Biochemist: The target is a HEPN domain-containing protein from Bacteroidota.

Target sequence: METKVRGLFEEAFQKLEAAGEELCRPEEDVVSFLVCKHSQAAIENFLKGYLLKNNIEPKDYSNISSLYNKCLELNSNFSEIDLSNFTCKSYKPDSRSCTSISKVSGCFDIAGNLNSFLKKEKAFI

Starting minibinder sequence: SPNYSFILYFEPVKSPFGPVWRVPESKLRELKALAEAASEEARRAFDDFEAAVRSGGFNIFSLLQKVIKALRAAERAREEAEQQ

Structure prediction before any mutation:
């Protein structure tokens, strides 16, 4: 259980780092879809890790919204993480939501905010 | 248009609590000088960015994009004035 939870969190860290490194490239070189894809994967793994840490099977929740709503049910402080403007849809390469640095920076910020929130909630220890 | 990627260096720092990004003080000073020379909009955007960096706050990449956008806007305005 603890090893699987840590594995989910470490994968989330790796995806967050990959998204941030892509955003640090010269603007003309940034592949916005990769930022979007990595940010979404980080968010999914953070939420799945939190559920599993609380003995809830993450596979029963098929998308970020369902993962988030269950986390919010367990801990109302998740309301600090605003997903209302989450536009990052990872599985559609021609999606309008992943075509601009402005929009994908917002997706990255959500992933980073979730990392900081979980650290504050002591989820990683 | 200027390429601002060489002014800033974000250093990903691994920790047991996730990655952290750092900006060296010399790079902050360089960006500040550019923003102050460019426009009041750029200076205010820089102030927000610097505050986020120093507090370990959120949104540092989005705030950096706002600084870069303001710098580009000031450059375009100067170029347009020179064409008049």
């Amino acid at each position: 259980m603890e090893t699987k939870v840590r594995g989910l969190f470490e994968e989330a860290f790796q995806k967050l780092e990959a998204a941030g490194e892509e955003l640090c490239r010269p603007e003309e070189d940034v592949v916005s879809f990769l930022v979007c894809k990595h940010s979404q994967a980080a968010i999914e793994n953070f939420l799945k890790g939190y559920l599993l840490k609380n003995n809830i099977e993450p596979k029963d929740y098929s998308n970020i919204s369902s993962l988030y709503n269950k986390c919010l049910e367990l801990n109302s402080n998740f309301s600090e993480i605003d997903l209302s403007n989450f536009t990052c849809k990872s599985y559609k390469p021609d999606s309008r939501s992943c075509t601009s640095i402005s929009k994908v920076s917002g997706c990255f910020d959500i992933a980073g905010n979730l990392n900081s929130f979980l650290k504050k909630e002591k989820a990683f220890i | 248009s200027p390429n601002y990627s060489f002014i800033l260096y974000f250093e990903p720092v691994k920790s047991p609590f996730g990655p952290v990004w750092r900006v060296p003080e010399s790079k902050l000073r360089e960006l500040k000088a550019l923003a102050e020379a460019a426009s009041e909009e750029a200076r205010r955007a820089f102030d927000d960015f610097e505050a986020a960096v120093r507090s370990g706050g959120f949104n540092i990449f989005s705030l950096l994009q706002k600084v870069i956008k303001a710098l580009r806007a000031a450059e375009r305005a100067r170029e347009e004035a020179e064409q008049q």

Structural biologist: Every structure and every effect on binding we discuss is predicted by computation, not measured.

Biochemist: With the starting design as the reference, what does F58W do to the binder?

Structural biologist: It is predicted to bind about equally well. In this binder loop, phenylalanine rests against the target's N113 and S116. Tryptophan instead reaches L16, F108 and G112 and hydrogen-bonds to S116. The new contacts bring no clear gain, so F58 stays.

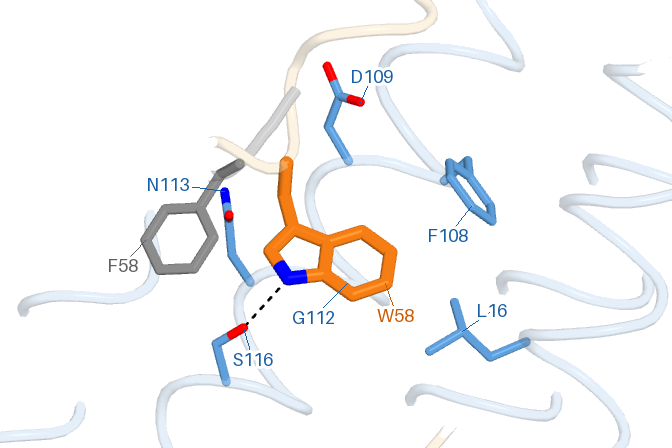
F58W near target L16, F108, N113 and S116, with the old side chain gray, the new one orange and target residues blue. The close-ups each come from a single predicted structure, whose polar contacts are dashed; the discussion ignores those that don't recur across predictions.

Biochemist: What about F17N together with F61E?

Structural biologist: That variant scores far below the reference. The binder's loop residue F17 lies against target K119 and F124, its backbone hydrogen-bonded to N115, while F61 in binder helix 3 meets target L23, C24 and F108. With both rings replaced, the binder cannot be placed reliably, and this pair alone cannot show which change is responsible.

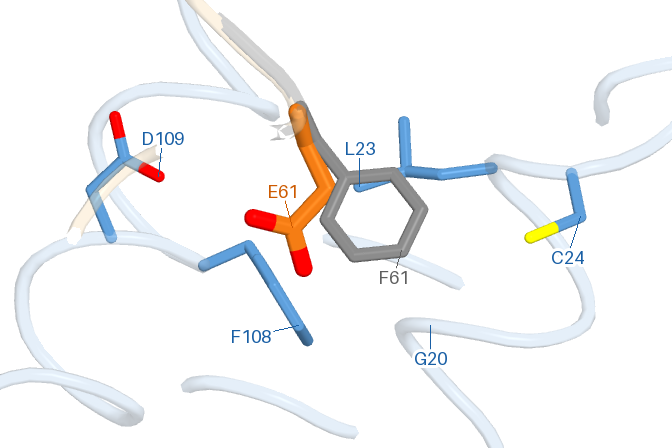
F61E overlaid on the reference pose, near target L23, C24 and F108.

Biochemist: And F61D by itself?

Structural biologist: It is expected to reduce affinity greatly, and no dependable binding arrangement emerges. Aspartate is short and charged, so it probably cannot cover the nonpolar patch formed by the target's L23, C24 and F108.

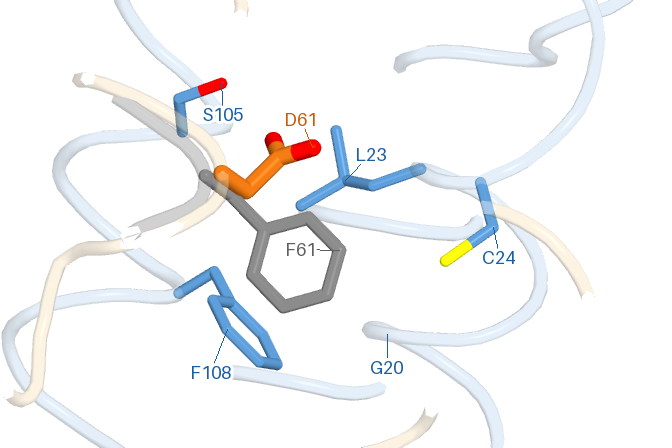
F61D overlaid on the reference pose, near target L23, C24 and F108.

Biochemist: How do G18Q and F58T fare together?

Structural biologist: The variant is predicted to bind more weakly. The binder's G18 only grazes target F13 and N115, whereas its F58 leans on target N113 and S116. The loop may need glycine's flexibility, or threonine may be too small, but the variant's placement is too uncertain to say.

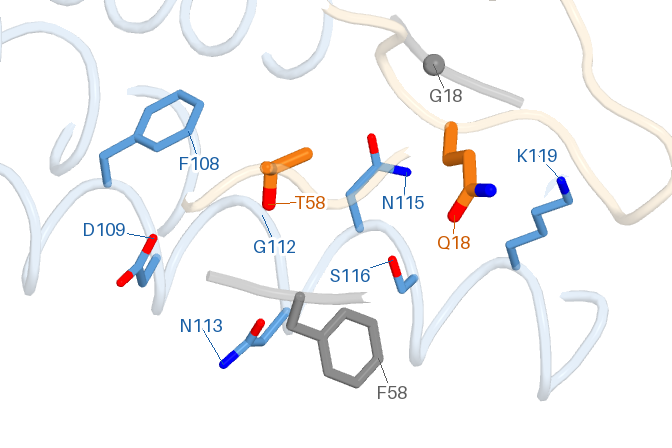
G18Q and F58T overlaid on the reference pose, near target N113, N115 and S116.

Biochemist: What happens with F10Q?

Structural biologist: It scores about level with the reference and is not kept. This loop position loses its contact with target C24, and the binder shifts. It picks up contacts with target R6, E80 and I81 while giving up others with F13, N115 and K119, perhaps an even trade.

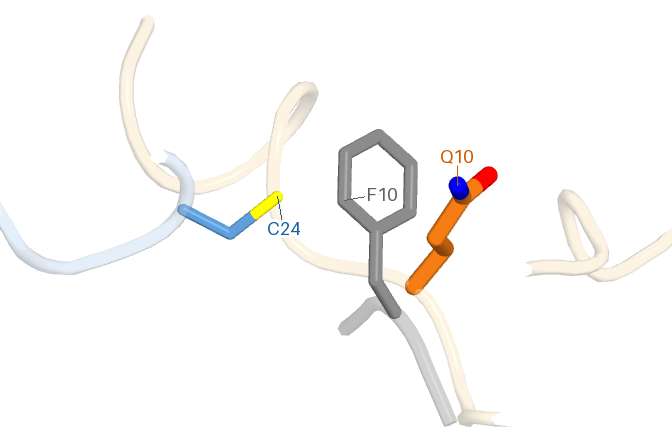
F10Q beside target C24.

Biochemist: What does N59K do?

Structural biologist: The variant is predicted to bind worse. The loop asparagine sits against target D109, while lysine finds no lasting partner. An opposite charge nearby does not guarantee a salt bridge, and the longer side chain may simply fit poorly.

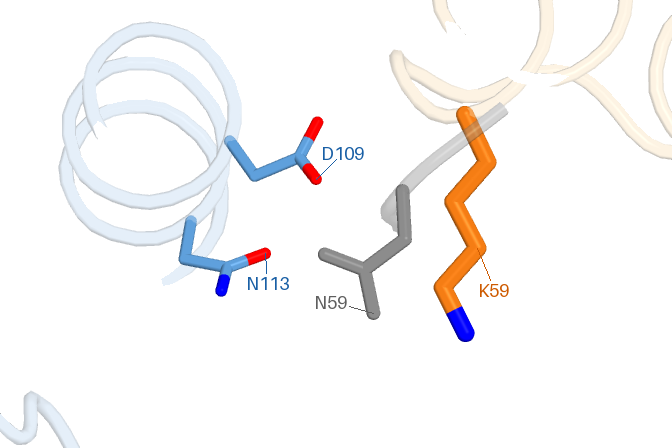
N59K near target D109 and N113.

Biochemist: And F58I combined with F61R?

Structural biologist: That scores far below the reference. The rings that meet target N113 and S116, and L23, C24 and F108, are gone, and no trustworthy pose results. Arginine plausibly suits the nonpolar patch as poorly as aspartate does, though F58I may contribute.

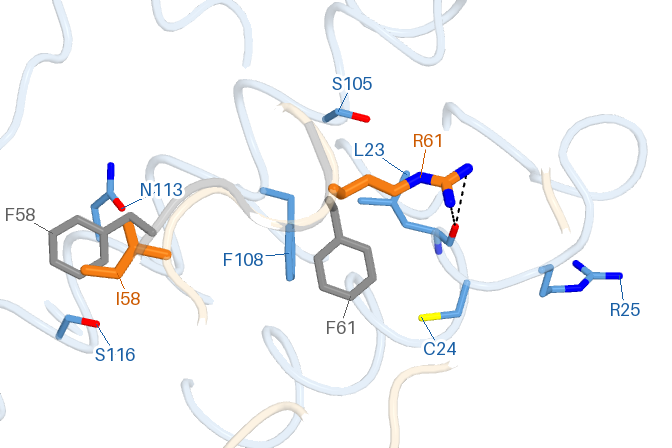
F58I and F61R near target L23, C24, F108, N113 and S116.

Biochemist: How does R72K compare?

Structural biologist: Predicted affinity is essentially unchanged. Either residue reaches from helix 3 to form a salt bridge with target E27, suggesting that either positive group will serve. The reference keeps R72.

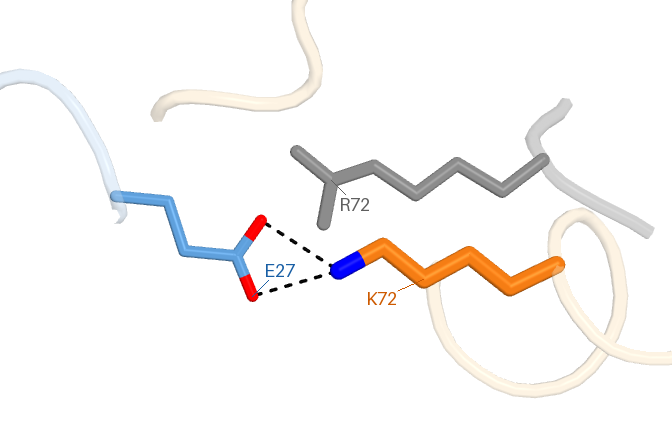
R72K beside target E27.

Biochemist: What about F61E alone?

Structural biologist: It is predicted to bind far more weakly. Without the ring against target L23, C24 and F108, the binder again has no well-defined placement, probably because burying a charge there is costly. This change alone could account for the earlier result with F17N.

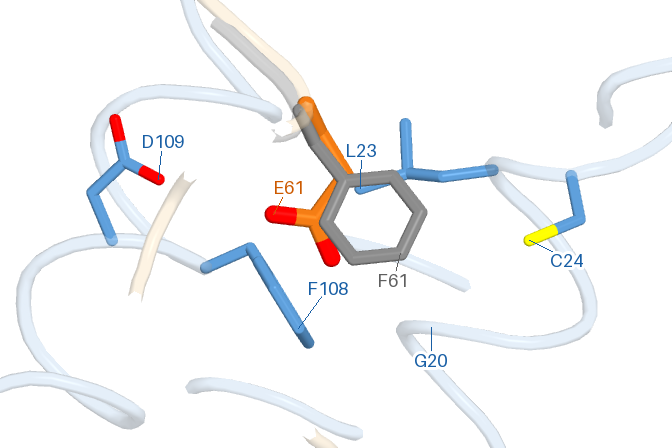
F61E overlaid on the reference pose, near target L23, C24 and F108.

Biochemist: What comes of I7R with F17Y?

Structural biologist: Together they are expected to enhance affinity, and this variant becomes the reference. The binder's loop residue I7 has no consistent partner, but arginine reaches target C24. Tyrosine stays against target K119 and F124, though without the backbone bond to N115. Binder S62 also gains a hydrogen bond to the backbone of target S105. Neither change can be credited separately.

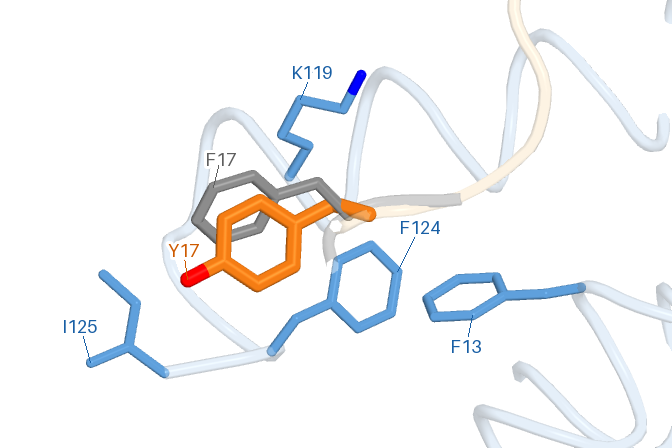
F17Y near target F13, K119 and F124.

Biochemist: On that background, what does R72E do?

Structural biologist: It scores below the new reference. The salt bridge to target E27 gives way to two neighbouring negative charges, which presumably repel. That fits with lysine being tolerated here.

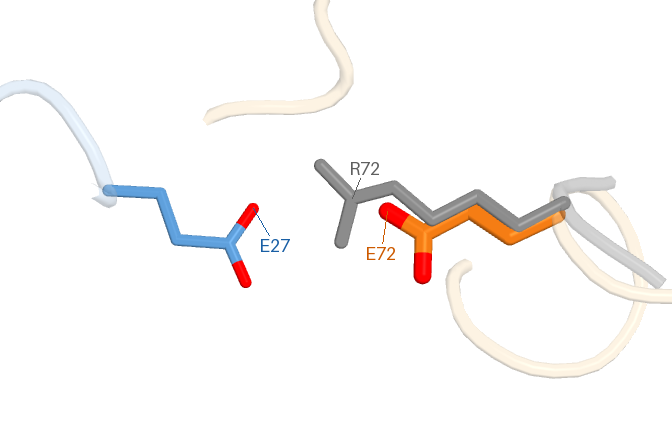
R72E beside target E27.

Biochemist: And N59K in this reference?

Structural biologist: Once more, it is expected to reduce affinity. Here asparagine touches target D109 and hydrogen-bonds to N113, whereas lysine merely brushes D109. The bond from binder S62 to target S105 also disappears. The compact amide seems the better fit in both backgrounds.

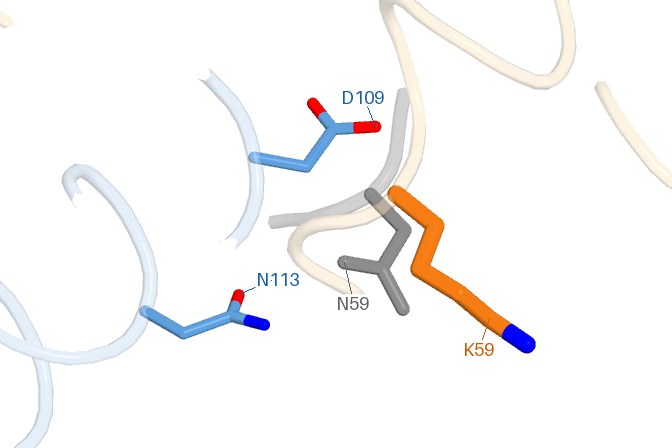
N59K near target D109 and N113.

Biochemist: How does F61V fare?

Structural biologist: The variant is predicted to bind worse. Valine retains target F108 and makes a backbone hydrogen bond to D109, but loses L23 and C24. Binder F58 and N59 gain contacts, while S62 loses its bond to target S105. Being nonpolar appears insufficient without the ring's reach.

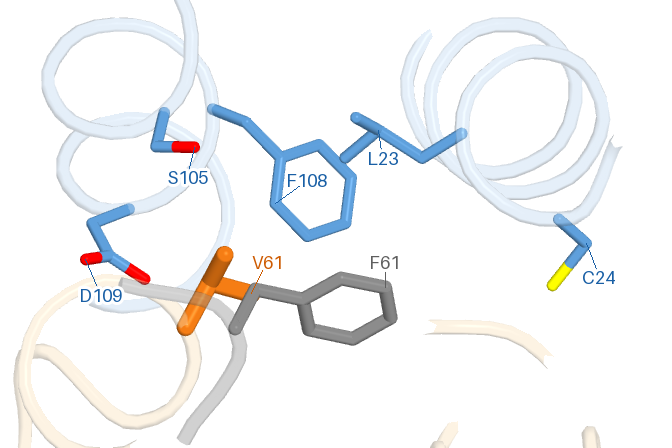
F61V near target L23, C24, F108 and D109.

Biochemist: What about K69E?

Structural biologist: It is predicted to bind more tightly and is carried forward into the reference. Both residues, on helix 3, only skim target S102, so direct contacts do not explain the gain. Elsewhere, binder N59 adds a backbone hydrogen bond to target N113.

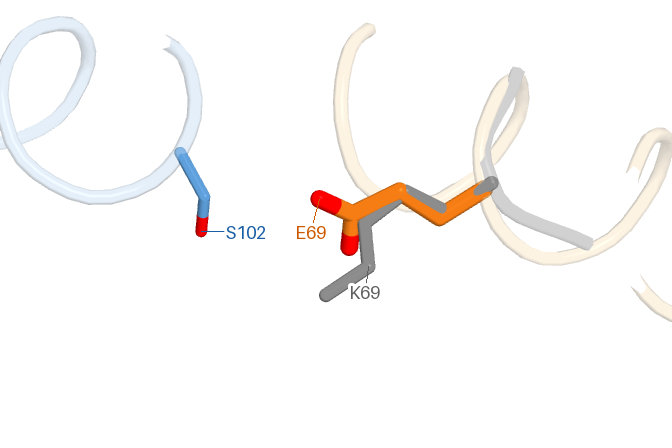
K69E beside target S102.

Biochemist: What is the effect of F6Y?

Structural biologist: It scores far below the reference. The binder's loop residue F6 nestles against target L23, C24 and I101. Tyrosine keeps the first two and hydrogen-bonds to S105, but loses I101. Accommodating the hydroxyl may pull the ring out of a snug nonpolar fit.

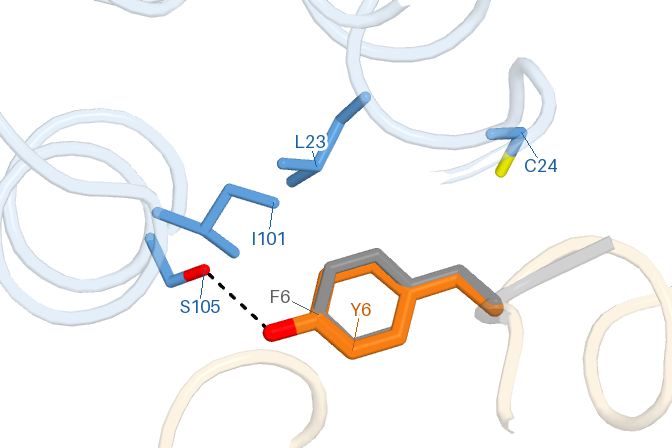
F6Y near target L23, C24, I101 and S105.

Biochemist: And F58N with F61L?

Structural biologist: The pair is expected to reduce affinity sharply. Asparagine still meets target N113, and leucine keeps L23, F108 and the backbone bond to D109 while adding S105. Binder F6, however, trades target I101 for F108. Smaller side chains may disturb the nonpolar cluster, but the two effects cannot be separated.

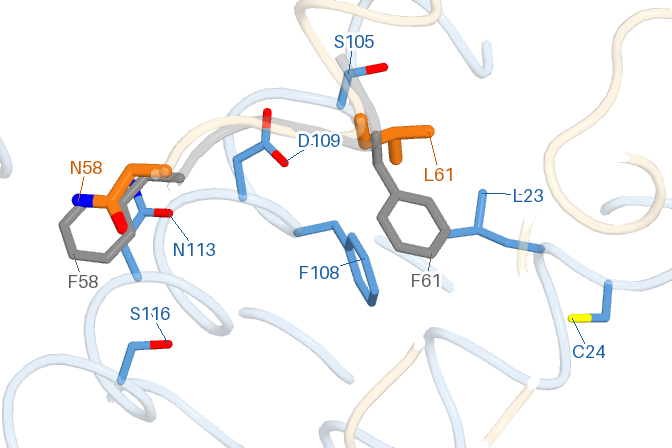
F58N and F61L near target L23, S105, F108, D109 and N113.

Biochemist: What does K14R do?

Structural biologist: It scores about the same, so K14 remains. In this comparison neither side chain makes a persistent contact from its loop to the target, and the charge is conserved.

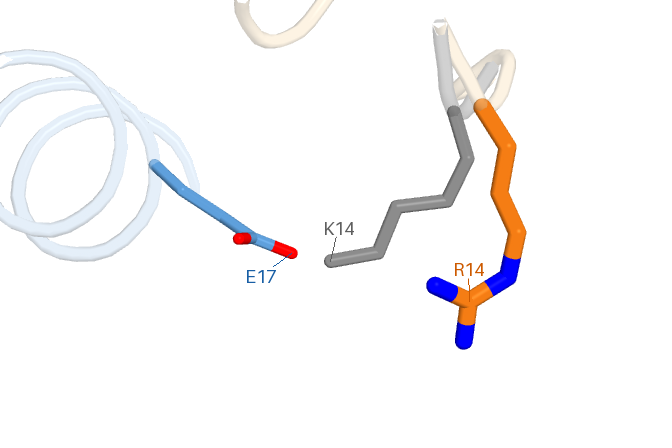
K14R near target E17.

Biochemist: How does F6I fare?

Structural biologist: It is predicted to bind far more weakly. Isoleucine holds on to target L23 and C24 but, like tyrosine, loses I101. Since isoleucine is also nonpolar, this suggests that phenylalanine's shape and reach matter here.

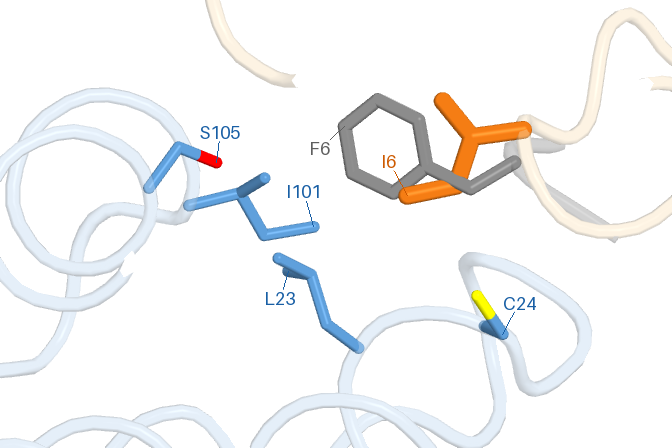
F6I near target L23, C24, I101 and S105.

Biochemist: How about Y17D?

Structural biologist: That variant is predicted to bind better and becomes the reference. In this comparison tyrosine makes the backbone hydrogen bond to target N115 and touches K119 and F124, and aspartate does the same, so the contacts leave the gain unexplained. Its negative charge may complement K119, though no salt bridge appears.

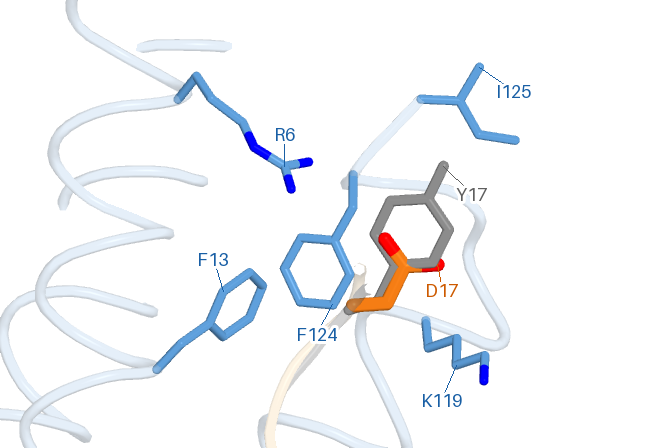
Y17D near target R6, K119 and F124.

Biochemist: Which design is best overall?

Structural biologist: That last variant. It carries I7R, F17D and K69E relative to the start, and is predicted to bind far better than the starting design.

Its sequence: SPNYSFRLYFEPVKSPDGPVWRVPESKLRELKALAEAASEEARRAFDDFEAAVRSGGFNIFSLLQKVIEALRAAERAREEAEQQ

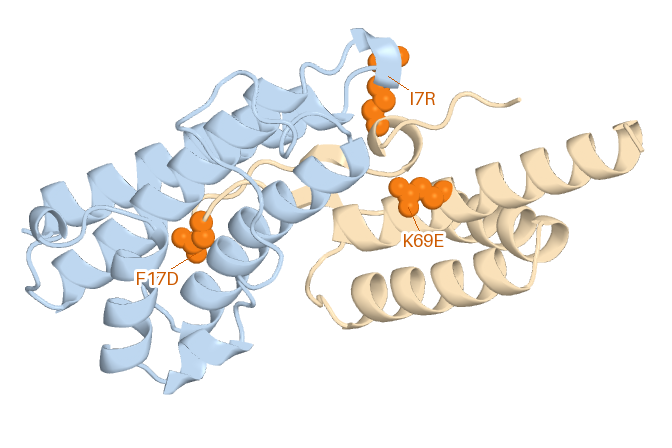
The final complex, with the target pale blue, the binder pale orange and side chains that differ from the start as orange spheres.

Biochemist: What does this target want from a binder?

Structural biologist: The predictions favor phenylalanines at binder positions 6 and 61, together covering target L23, C24, I101 and F108. Binder P19 and W21 extend the interface over target L16 and E17, and binder S62 hydrogen-bonds to target D109, although no variant tests those three. Around this core, the predictions favor asparagine at 59, a positive charge at 72 facing target E27, aspartate at 17 and glutamate at 69. Position 58 accepts phenylalanine or tryptophan, while arginine at 7 is supported only as part of a pair. The predictions disfavor charged or small residues at 61, tyrosine or isoleucine at 6, lysine at 59 and glutamate at 72.